# Nanobody design against pyrroline-5-carboxylate reductase 1

The target was mitochondrial pyrroline-5-carboxylate reductase 1, an enzyme of proline synthesis. The site was a largely helical surface mixing hydrophobic and charged side chains. All structures and binding changes described here were predicted by a computational model, and none was observed experimentally.

Target sequence (possibly one domain of the enzyme): MCVEVKESYMNAISSMSGCALAYFFLAIEAMSDGGVKVGLPRALSIDLATQTLIGAARLVQETGKHPGQLKDEVCSPGGTTIAGIQTLERAGFRSSLIDAVDTSTKRATEIAELLKSKGK

Starting nanobody: QVQLQESGGGLVQAGDSLRLSCAASGRNFSNDYMGWFRQAPGKEREFVAASRKKNYYADSVKGRFTISRNNAKNTVYLQMNSLKPEDTAVYYCVAVLMASVDGPYYEFFKAYWGQGTQVTVSS

Structure prediction before any mutation:
């Protein structure tokens, strides 16, 4: 029904905005762990990871370019960036984020159904 | 073209002080990281200190080294006090560019390195 499809979209939007904060906090933490592993102090590593995430988001917003184009434009041939991206691709980075959004959306729907059956 | 020029290295005795300078040209780095790494013979390059809104230090130099900046001169300094033979290394200036929509974004977060300046501390 049309109403259920609308509620499904609203659940997806709410889960995306709410859950996206947590996913990006995890990304900052993981990147800062990477900085510590390669010899930087924790406080500097957190600041670098945070500024990098802000910079990436601002570039997407301000340029209006597709994120894939921006990613390609920062990858020099045979450079360090594409080597790191290969590691992320091998680890399933994209599928992890896609599946996290799907799982969060399904859970939001499940909670909504539980609230309906519980009393009203 | 971005260039980083270090100066102030030399031969000193343990307990002495030195002040390193690094002048940047080709762009303004006032909102970017500037800092220092060092490399002893046969070792990998290691972090020493960095400055942006706050100052950051490796544990091995905390309390002895002080990083400071003059943004009007586009210059970063490393005041090195109570020098030890273990501080002997080539010291490299580094600048790390923050993101900006006004600049060439393919250079954002890339590190620019100076040529290095030798610091030798004899016992």
């Amino acid at each position: 029904m049309c109403v259920e499809v609308k509620e499904s979209y609203m659940n997806a939007i709410s889960s995306m905005s709410g859950c996206a904060l947590a996913y990006f906090f995890l990304a900052i933490e993981a990147m800062s762990d990477g900085g510590v592993k390669v010899g930087l102090p924790r406080a500097l590593s957190i600041d670098l990871a945070t500024q990098t995430l802000i910079g990436a988001a601002r570039l997407v917003q301000e340029t209006g370019k597709h994120p894939g184009q921006l990613k390609d434009e920062v990858c020099s041939p045979g450079g360090t960036t594409i080597a790191g991206i290969q590691t992320l691709e091998r680890a399933g980075f994209r599928s992890s984020l896609i599946d996290a959004v799907d799982t969060s959306t399904k859970r939001a729907t499940e909670i909504a159904e539980l609230l309906k059956s519980k009393g009203k | 073209q971005v260039q980083l020029q270090e100066s102030g290295g030399g031969l000193v005795q343990a307990g002495d002080s030195l002040r390193l300078s690094c002048a940047a040209s080709g762009r303004n780095f006032s909102n970017d990281y500037m800092g220092w790494f060092r490399q002893a013979p046969g070792k990998e390059r290691e972090f020493v200190a960095a400055s942006r809104k706050k100052n950051y230090y490796a544990d091995s130099v905390k309390g002895r080294f002080t990083i400071s900046r003059n943004n009007a001169k586009n210059t970063v300094y490393l005041q090195m006090n109570s020098l030890k033979p273990e501080d002997t290394a080539v010291y490299y200036c580094v600048a790390v560019l923050m993101a900006s929509v006004d600049g060439p974004y393919y250079e954002f977060f890339k590190a620019y390195w100076g040529q290095g300046t030798q610091v030798t501390v004899s016992s």

Residues are numbered sequentially along each chain, without an antibody numbering scheme. At the outset, the nanobody's Tyr33 (CDR1), Phe47 (framework), Arg52 and Tyr56 (both CDR2) faced the target from Leu40 to Gln51. CDR3 covered a stretch from target Gln51 to Glu73. Each step mutated the current lead, meaning the best design so far, and was compared with it.

## CDR3 and the neighboring CDR2

Step 1 combined M98L, Y105S and E107N in CDR3. Met98 had rested on target Gln51, and Glu107 had no steady contact. Tyr105 had packed against target Leu59, Leu70 and Glu73, with hydrogen bonds to Lys65 and Glu73. The calculation favored the trio, which became the current lead. Leu98 stayed on Gln51, Ser105 made no lasting contact, and Asn107 grazed Leu59. Elsewhere, the nanobody's Val101 and Tyr106 gained packing on Leu59, and Arg52 formed a salt bridge with target Asp47. The loop may have settled into a better fit, though no single mutation could be credited.

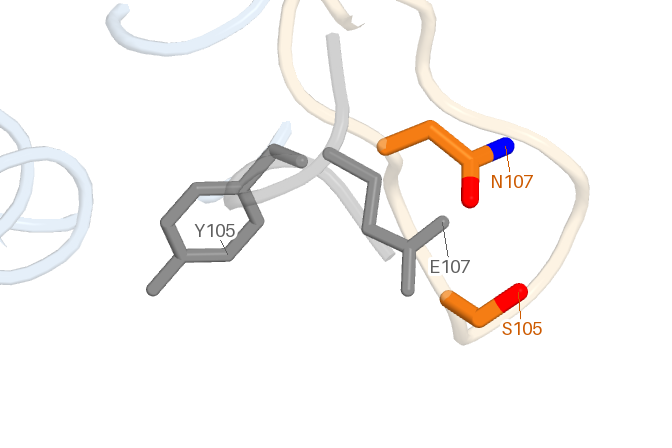
Y105S and E107N, with the old binder laid onto the new pose and no target residue near enough to draw, in the close-up colors of gray for old side chains, orange for new and blue for target. Dashes in these pictures mark polar contacts in a single prediction; some don't hold up in repeat predictions, and the text doesn't count them.

Step 2 made Y56K in CDR2, where the tyrosine lay against target Ala43 and Leu44. It was strongly disfavored, and the model could not place the variant with confidence. A flexible, charged lysine was probably a poor substitute for a broad ring on these nonpolar residues.

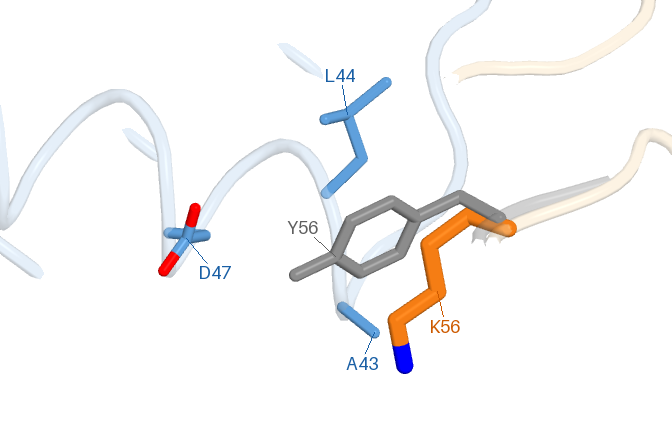
Y56K laid onto the earlier design's pose, with target Ala43, Leu44 and Asp47.

In step 3, R52L came with Y106F and F109L. Arg52 had paired with target Asp47 and packed on Gln51, while Phe109 touched Leu48 and Thr52. Tyr106 had lain against target Leu59, Thr63, Lys65 and Leu70, hydrogen-bonding to Lys65 and Glu73. The calculation heavily disfavored the set and gave no reliable pose. Losing both the arginine's charge and the tyrosine's hydroxyl may have removed polar anchors at two separate parts of the site.

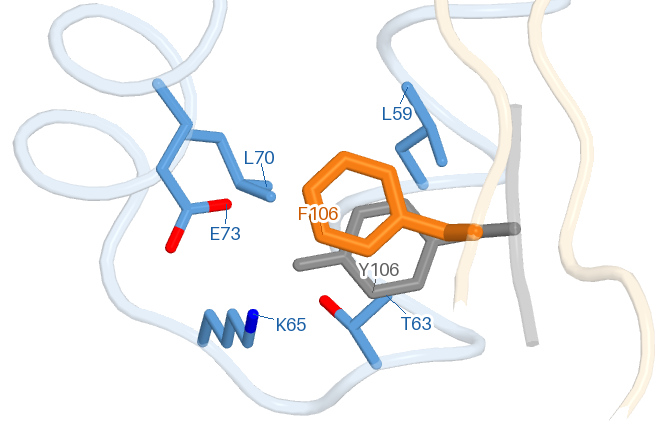
Y106F with target Leu59, Thr63, Lys65, Leu70 and Glu73.

Step 4 introduced A99P at a CDR3 alanine that sat on target Gly55. The calculation was indifferent, and the mutation was not kept. Proline touched both Gly55 and Leu59, so its compact ring apparently fitted without adding a net benefit.

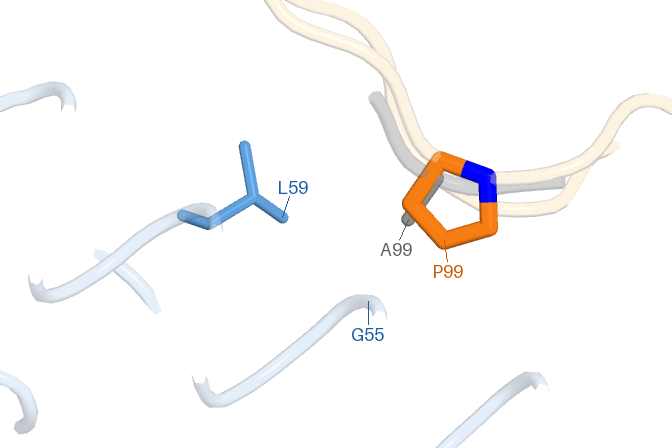
A99P with target Gly55 and Leu59.

Step 5 tested F108L, replacing a CDR3 ring that packed on target Leu59, Leu70, Glu73 and Val74. This was neither favored nor disfavored, so the current lead stood. Leucine retained only Glu73 and Val74, while the nanobody's Tyr56 gained packing and a hydrogen bond with target Asp47. A smaller hydrophobic side chain seemed sufficient here.

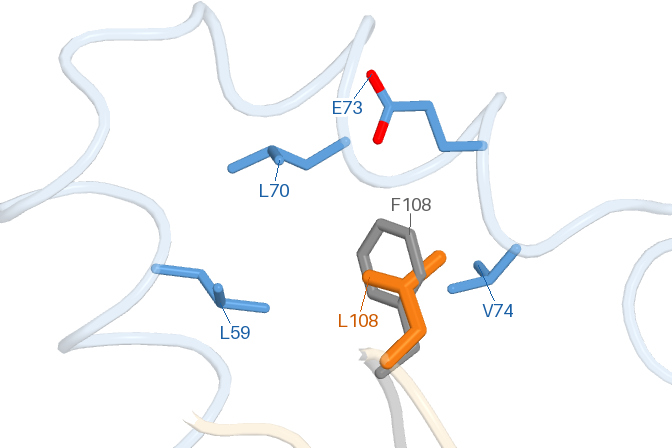
F108L with target Leu59, Leu70, Glu73 and Val74.

## CDR1, CDR2 and the helix around target Asp47

Step 6 was Y33S in CDR1. The tyrosine had packed against target Leu44, Asp47 and Leu48, and hydrogen-bonded to Asp47 and to the backbone of Asp47 and Leu48. The calculation strongly disfavored serine, leaving the binding arrangement uncertain. Serine has a hydroxyl too, but it was probably too short to reach those partners or cover the leucines.

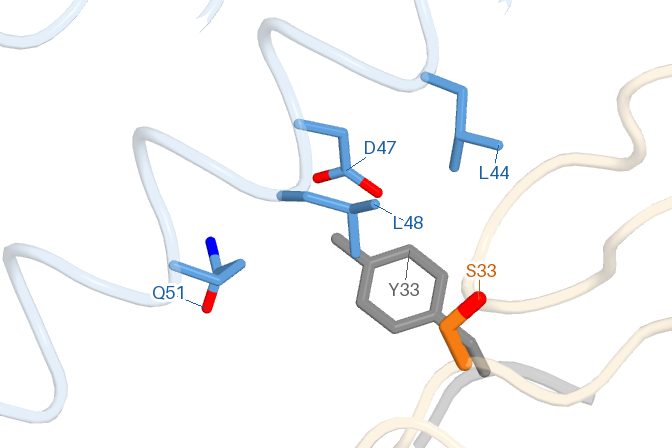
Y33S with target Leu44, Asp47, Leu48 and Gln51.

Step 7 joined N28T and N31D in CDR1 with V96I in CDR3. None of the original residues touched the target steadily. The predicted result was essentially unchanged, and the set was dropped. The replacements also stayed out of contact, which likely explained the lack of effect.

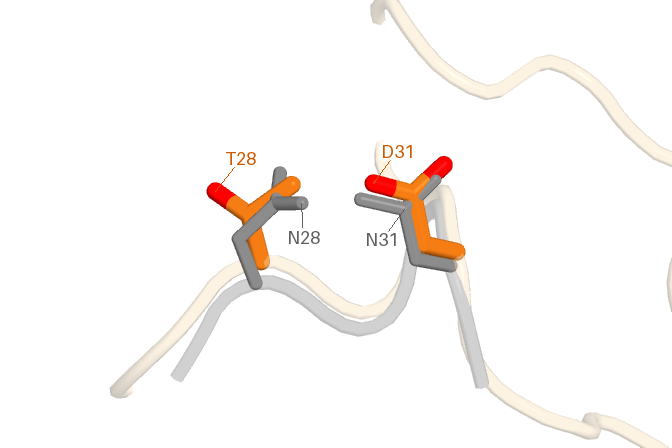
N28T and N31D, with no target residue near enough to draw.

Step 8 made Y56D, at the CDR2 ring covering target Ala43 and Leu44. Aspartate was sharply disfavored, and no dependable complex emerged. It may have been repelled by target Asp47, but lysine had also fared badly with the opposite charge. Loss of the ring's nonpolar packing was the simpler explanation for both.

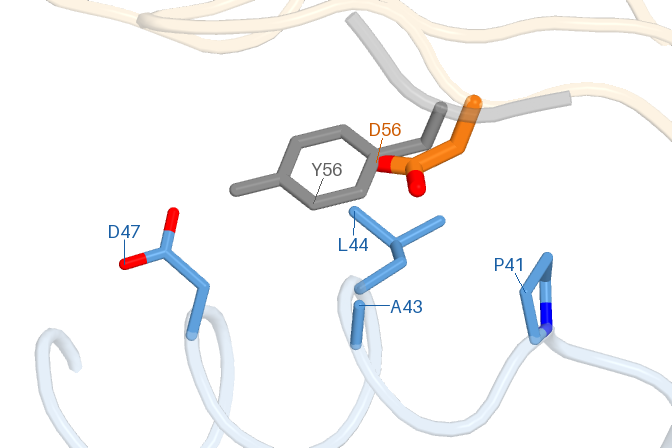
Y56D with target Pro41, Ala43, Leu44 and Asp47.

Step 9 applied Y33H, R52S and Y56W. Tyr33 and Arg52 had supplied polar bonds to target Asp47, and the two tyrosines had shared Leu44. The calculation weighed heavily against the combination and could not settle on a pose. Rings remained at positions 33 and 56, but their altered shapes, the lost salt bridge or both may have spoiled the fit.

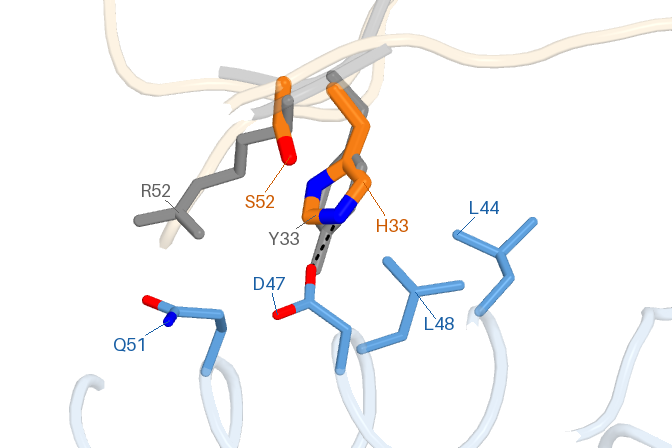
Y33H and R52S with target Leu44, Asp47, Leu48 and Gln51.

Step 10 placed Y33A, R52K and Y56N in the same cluster, which had covered target Ala43, Leu44, Asp47, Leu48 and Gln51. This too was strongly disfavored, with no trustworthy placement. Lysine preserved the positive charge, but that presumably could not offset the removal of both rings.

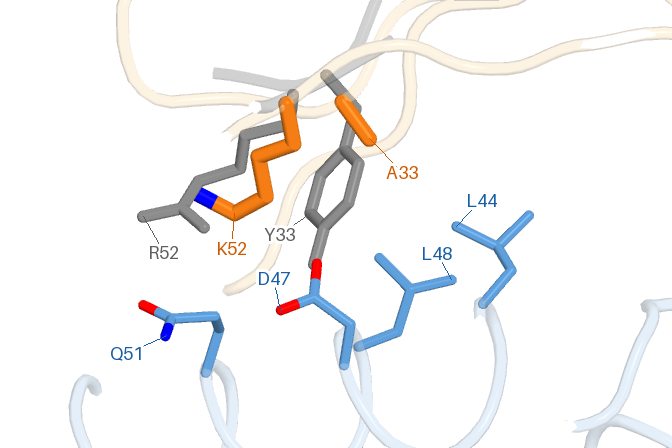
Y33A and R52K with target Leu44, Asp47, Leu48 and Gln51.

Step 11 made R52E alone, reversing the charge of the residue that bridged to target Asp47 and leaned on Gln51. The calculation disfavored it, though less severely than the triple mutations at this position. Glutamate hydrogen-bonded to Gln51 but sat close to the like charge of Asp47. Trading attraction for repulsion likely cost more than the new bond returned.

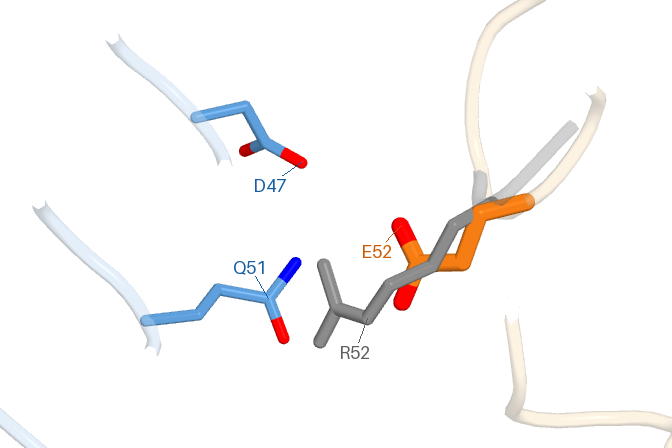
R52E with target Asp47 and Gln51.

## CDR3 and the Asp47 helix together

Step 12 combined D102S, F108L and A111T in CDR3. Of the old residues, only Phe108 had steady contacts, with target Leu59, Leu70, Glu73 and Val74. Favored by the calculation, this variant became the current lead. Leu108 packed on Glu73 and Val74, while Ser102 and Thr111 made no persistent contact. Since F108L alone had been neutral, the gain probably involved one or both of its companions, but the contacts did not explain it.

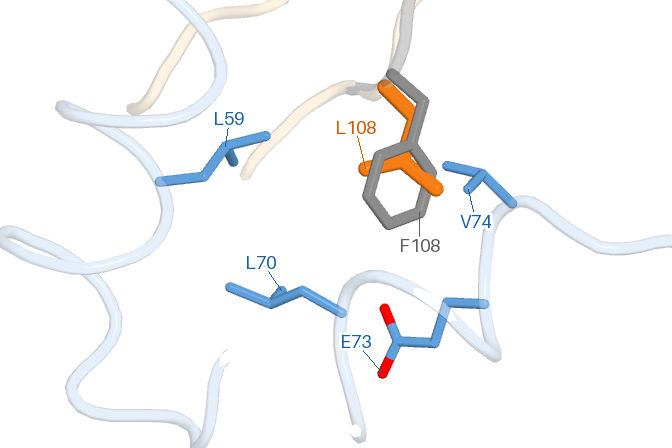
F108L with target Leu59, Leu70, Glu73 and Val74.

Step 13 brought together A50L in CDR2 with Y106N and F109Q. Ala50 had just brushed target Leu44, and Phe109 rested on Thr52. Tyr106 had covered target Leu59, Thr63, Lys65 and Leu70 and bonded to Lys65 and Glu73. The set was disfavored by a wide margin, and its pose was unresolved. Asparagine probably could not span the tyrosine's contacts, although crowding by Leu50 or an effect of Gln109 was also possible.

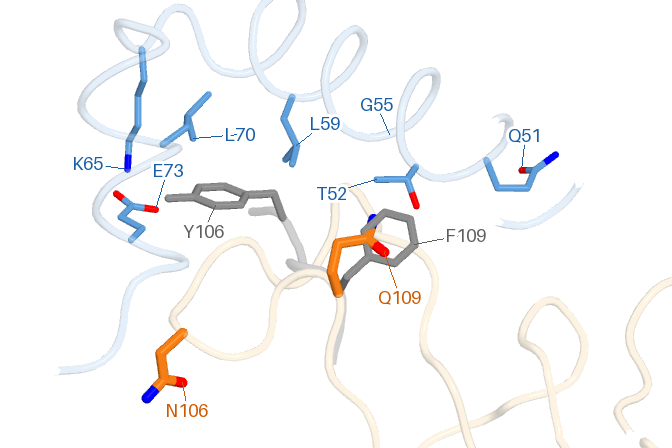
Y106N and F109Q laid onto the earlier design's pose, with target Gln51, Thr52, Gly55, Leu59, Lys65, Leu70 and Glu73.

Step 14 made Y33F, Y56V and L108I. Tyr33 had packed on target Leu44 and Leu48 and hydrogen-bonded to Asp47. Tyr56 had touched target Ala43 and Leu44, and Leu108 had met Glu73 and Val74. The calculation strongly disfavored these mutations and offered no convincing pose. All three replacements were hydrophobic, suggesting that the site also needed particular shapes or the hydroxyl of Tyr33.

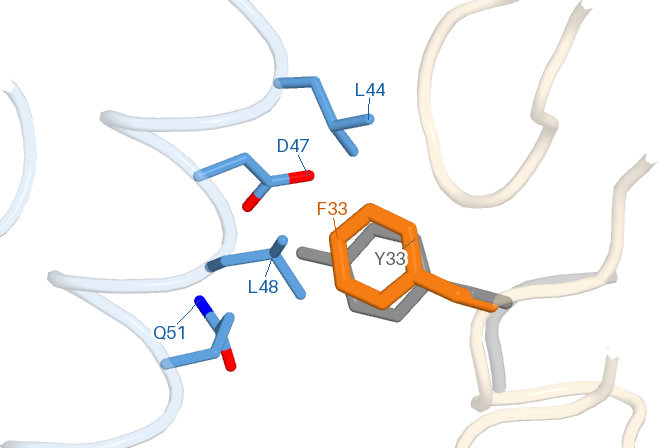
Y33F with target Leu44, Asp47, Leu48 and Gln51.

Step 15 was F109G, removing a CDR3 ring that packed on target Thr52. The calculation favored glycine, and the variant took over as the current lead. Gly109 had no steady target contact, so new packing at this position did not account for the gain. Less bulk or a freer backbone may have eased the loop's fit.

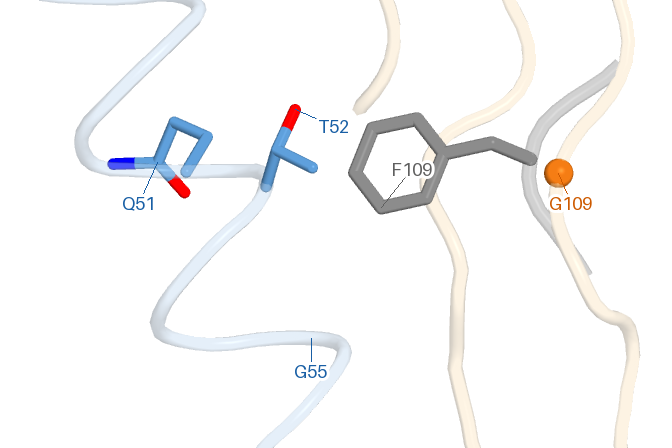
F109G with target Gln51, Thr52 and Gly55.

Step 16 combined Y33W, R52T and A99S. Tyr33 had packed on target Leu44 and Leu48, with hydrogen bonds to Asp47 and the nearby backbone. Arg52 had engaged target Asp47 and Gln51, and Ala99 had sat on Gly55. The variant was heavily disfavored and could not be positioned reliably. A bulkier ring and a missing salt bridge plausibly disrupted the contacts around Asp47, though the individual effects could not be separated.

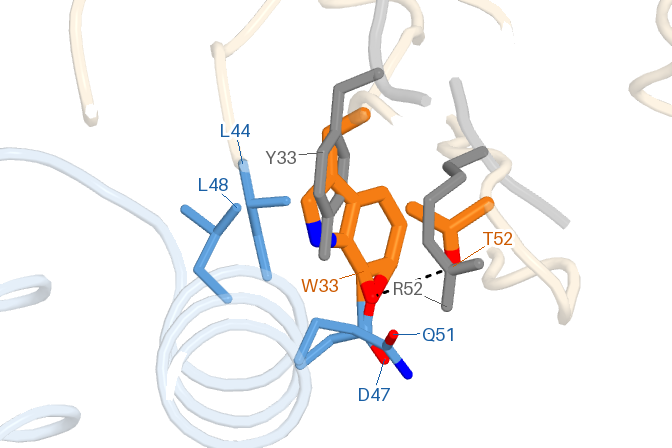
Y33W and R52T with target Leu44, Asp47, Leu48 and Gln51.

## The whole interface

The best design came from step 15 and carried M98L, D102S, Y105S, E107N, F108L, F109G and A111T, all in CDR3. The calculation strongly favored it over the start, although the predicted interface was only moderately confident.

Final nanobody: QVQLQESGGGLVQAGDSLRLSCAASGRNFSNDYMGWFRQAPGKEREFVAASRKKNYYADSVKGRFTISRNNAKNTVYLQMNSLKPEDTAVYYCVAVLLASVSGPSYNLGKTYWGQGTQVTVSS

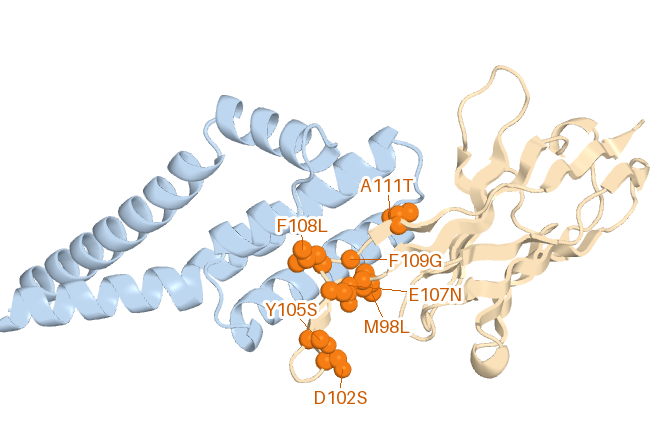
The final complex, with the target pale blue, the binder pale orange and side chains that differ from the start as orange spheres.

Around target Leu44 and Asp47, the predictions favored keeping the nanobody's Tyr33 for packing and hydrogen bonding, Tyr56 for nonpolar cover, and Arg52 for a salt bridge. Single mutations supported each choice. Framework Phe47 also packed on target Leu40, Pro41 and Leu44, but was never varied.

In CDR3, the favored design spread Tyr106 across the target's Leu59 to Leu70 patch, with hydrogen bonds to Lys65 and Glu73, although that tyrosine was only ever replaced alongside other residues. Leu98, Ala99, Val101 and Leu108 added small or medium hydrophobic contacts. Position 99 tolerated proline, position 108 accepted phenylalanine or leucine, and position 109 was better as glycine than as phenylalanine.

The predictions argued against shrinking Tyr33 to a small polar residue, putting either charge at position 56, or setting an acidic side chain at position 52 opposite target Asp47.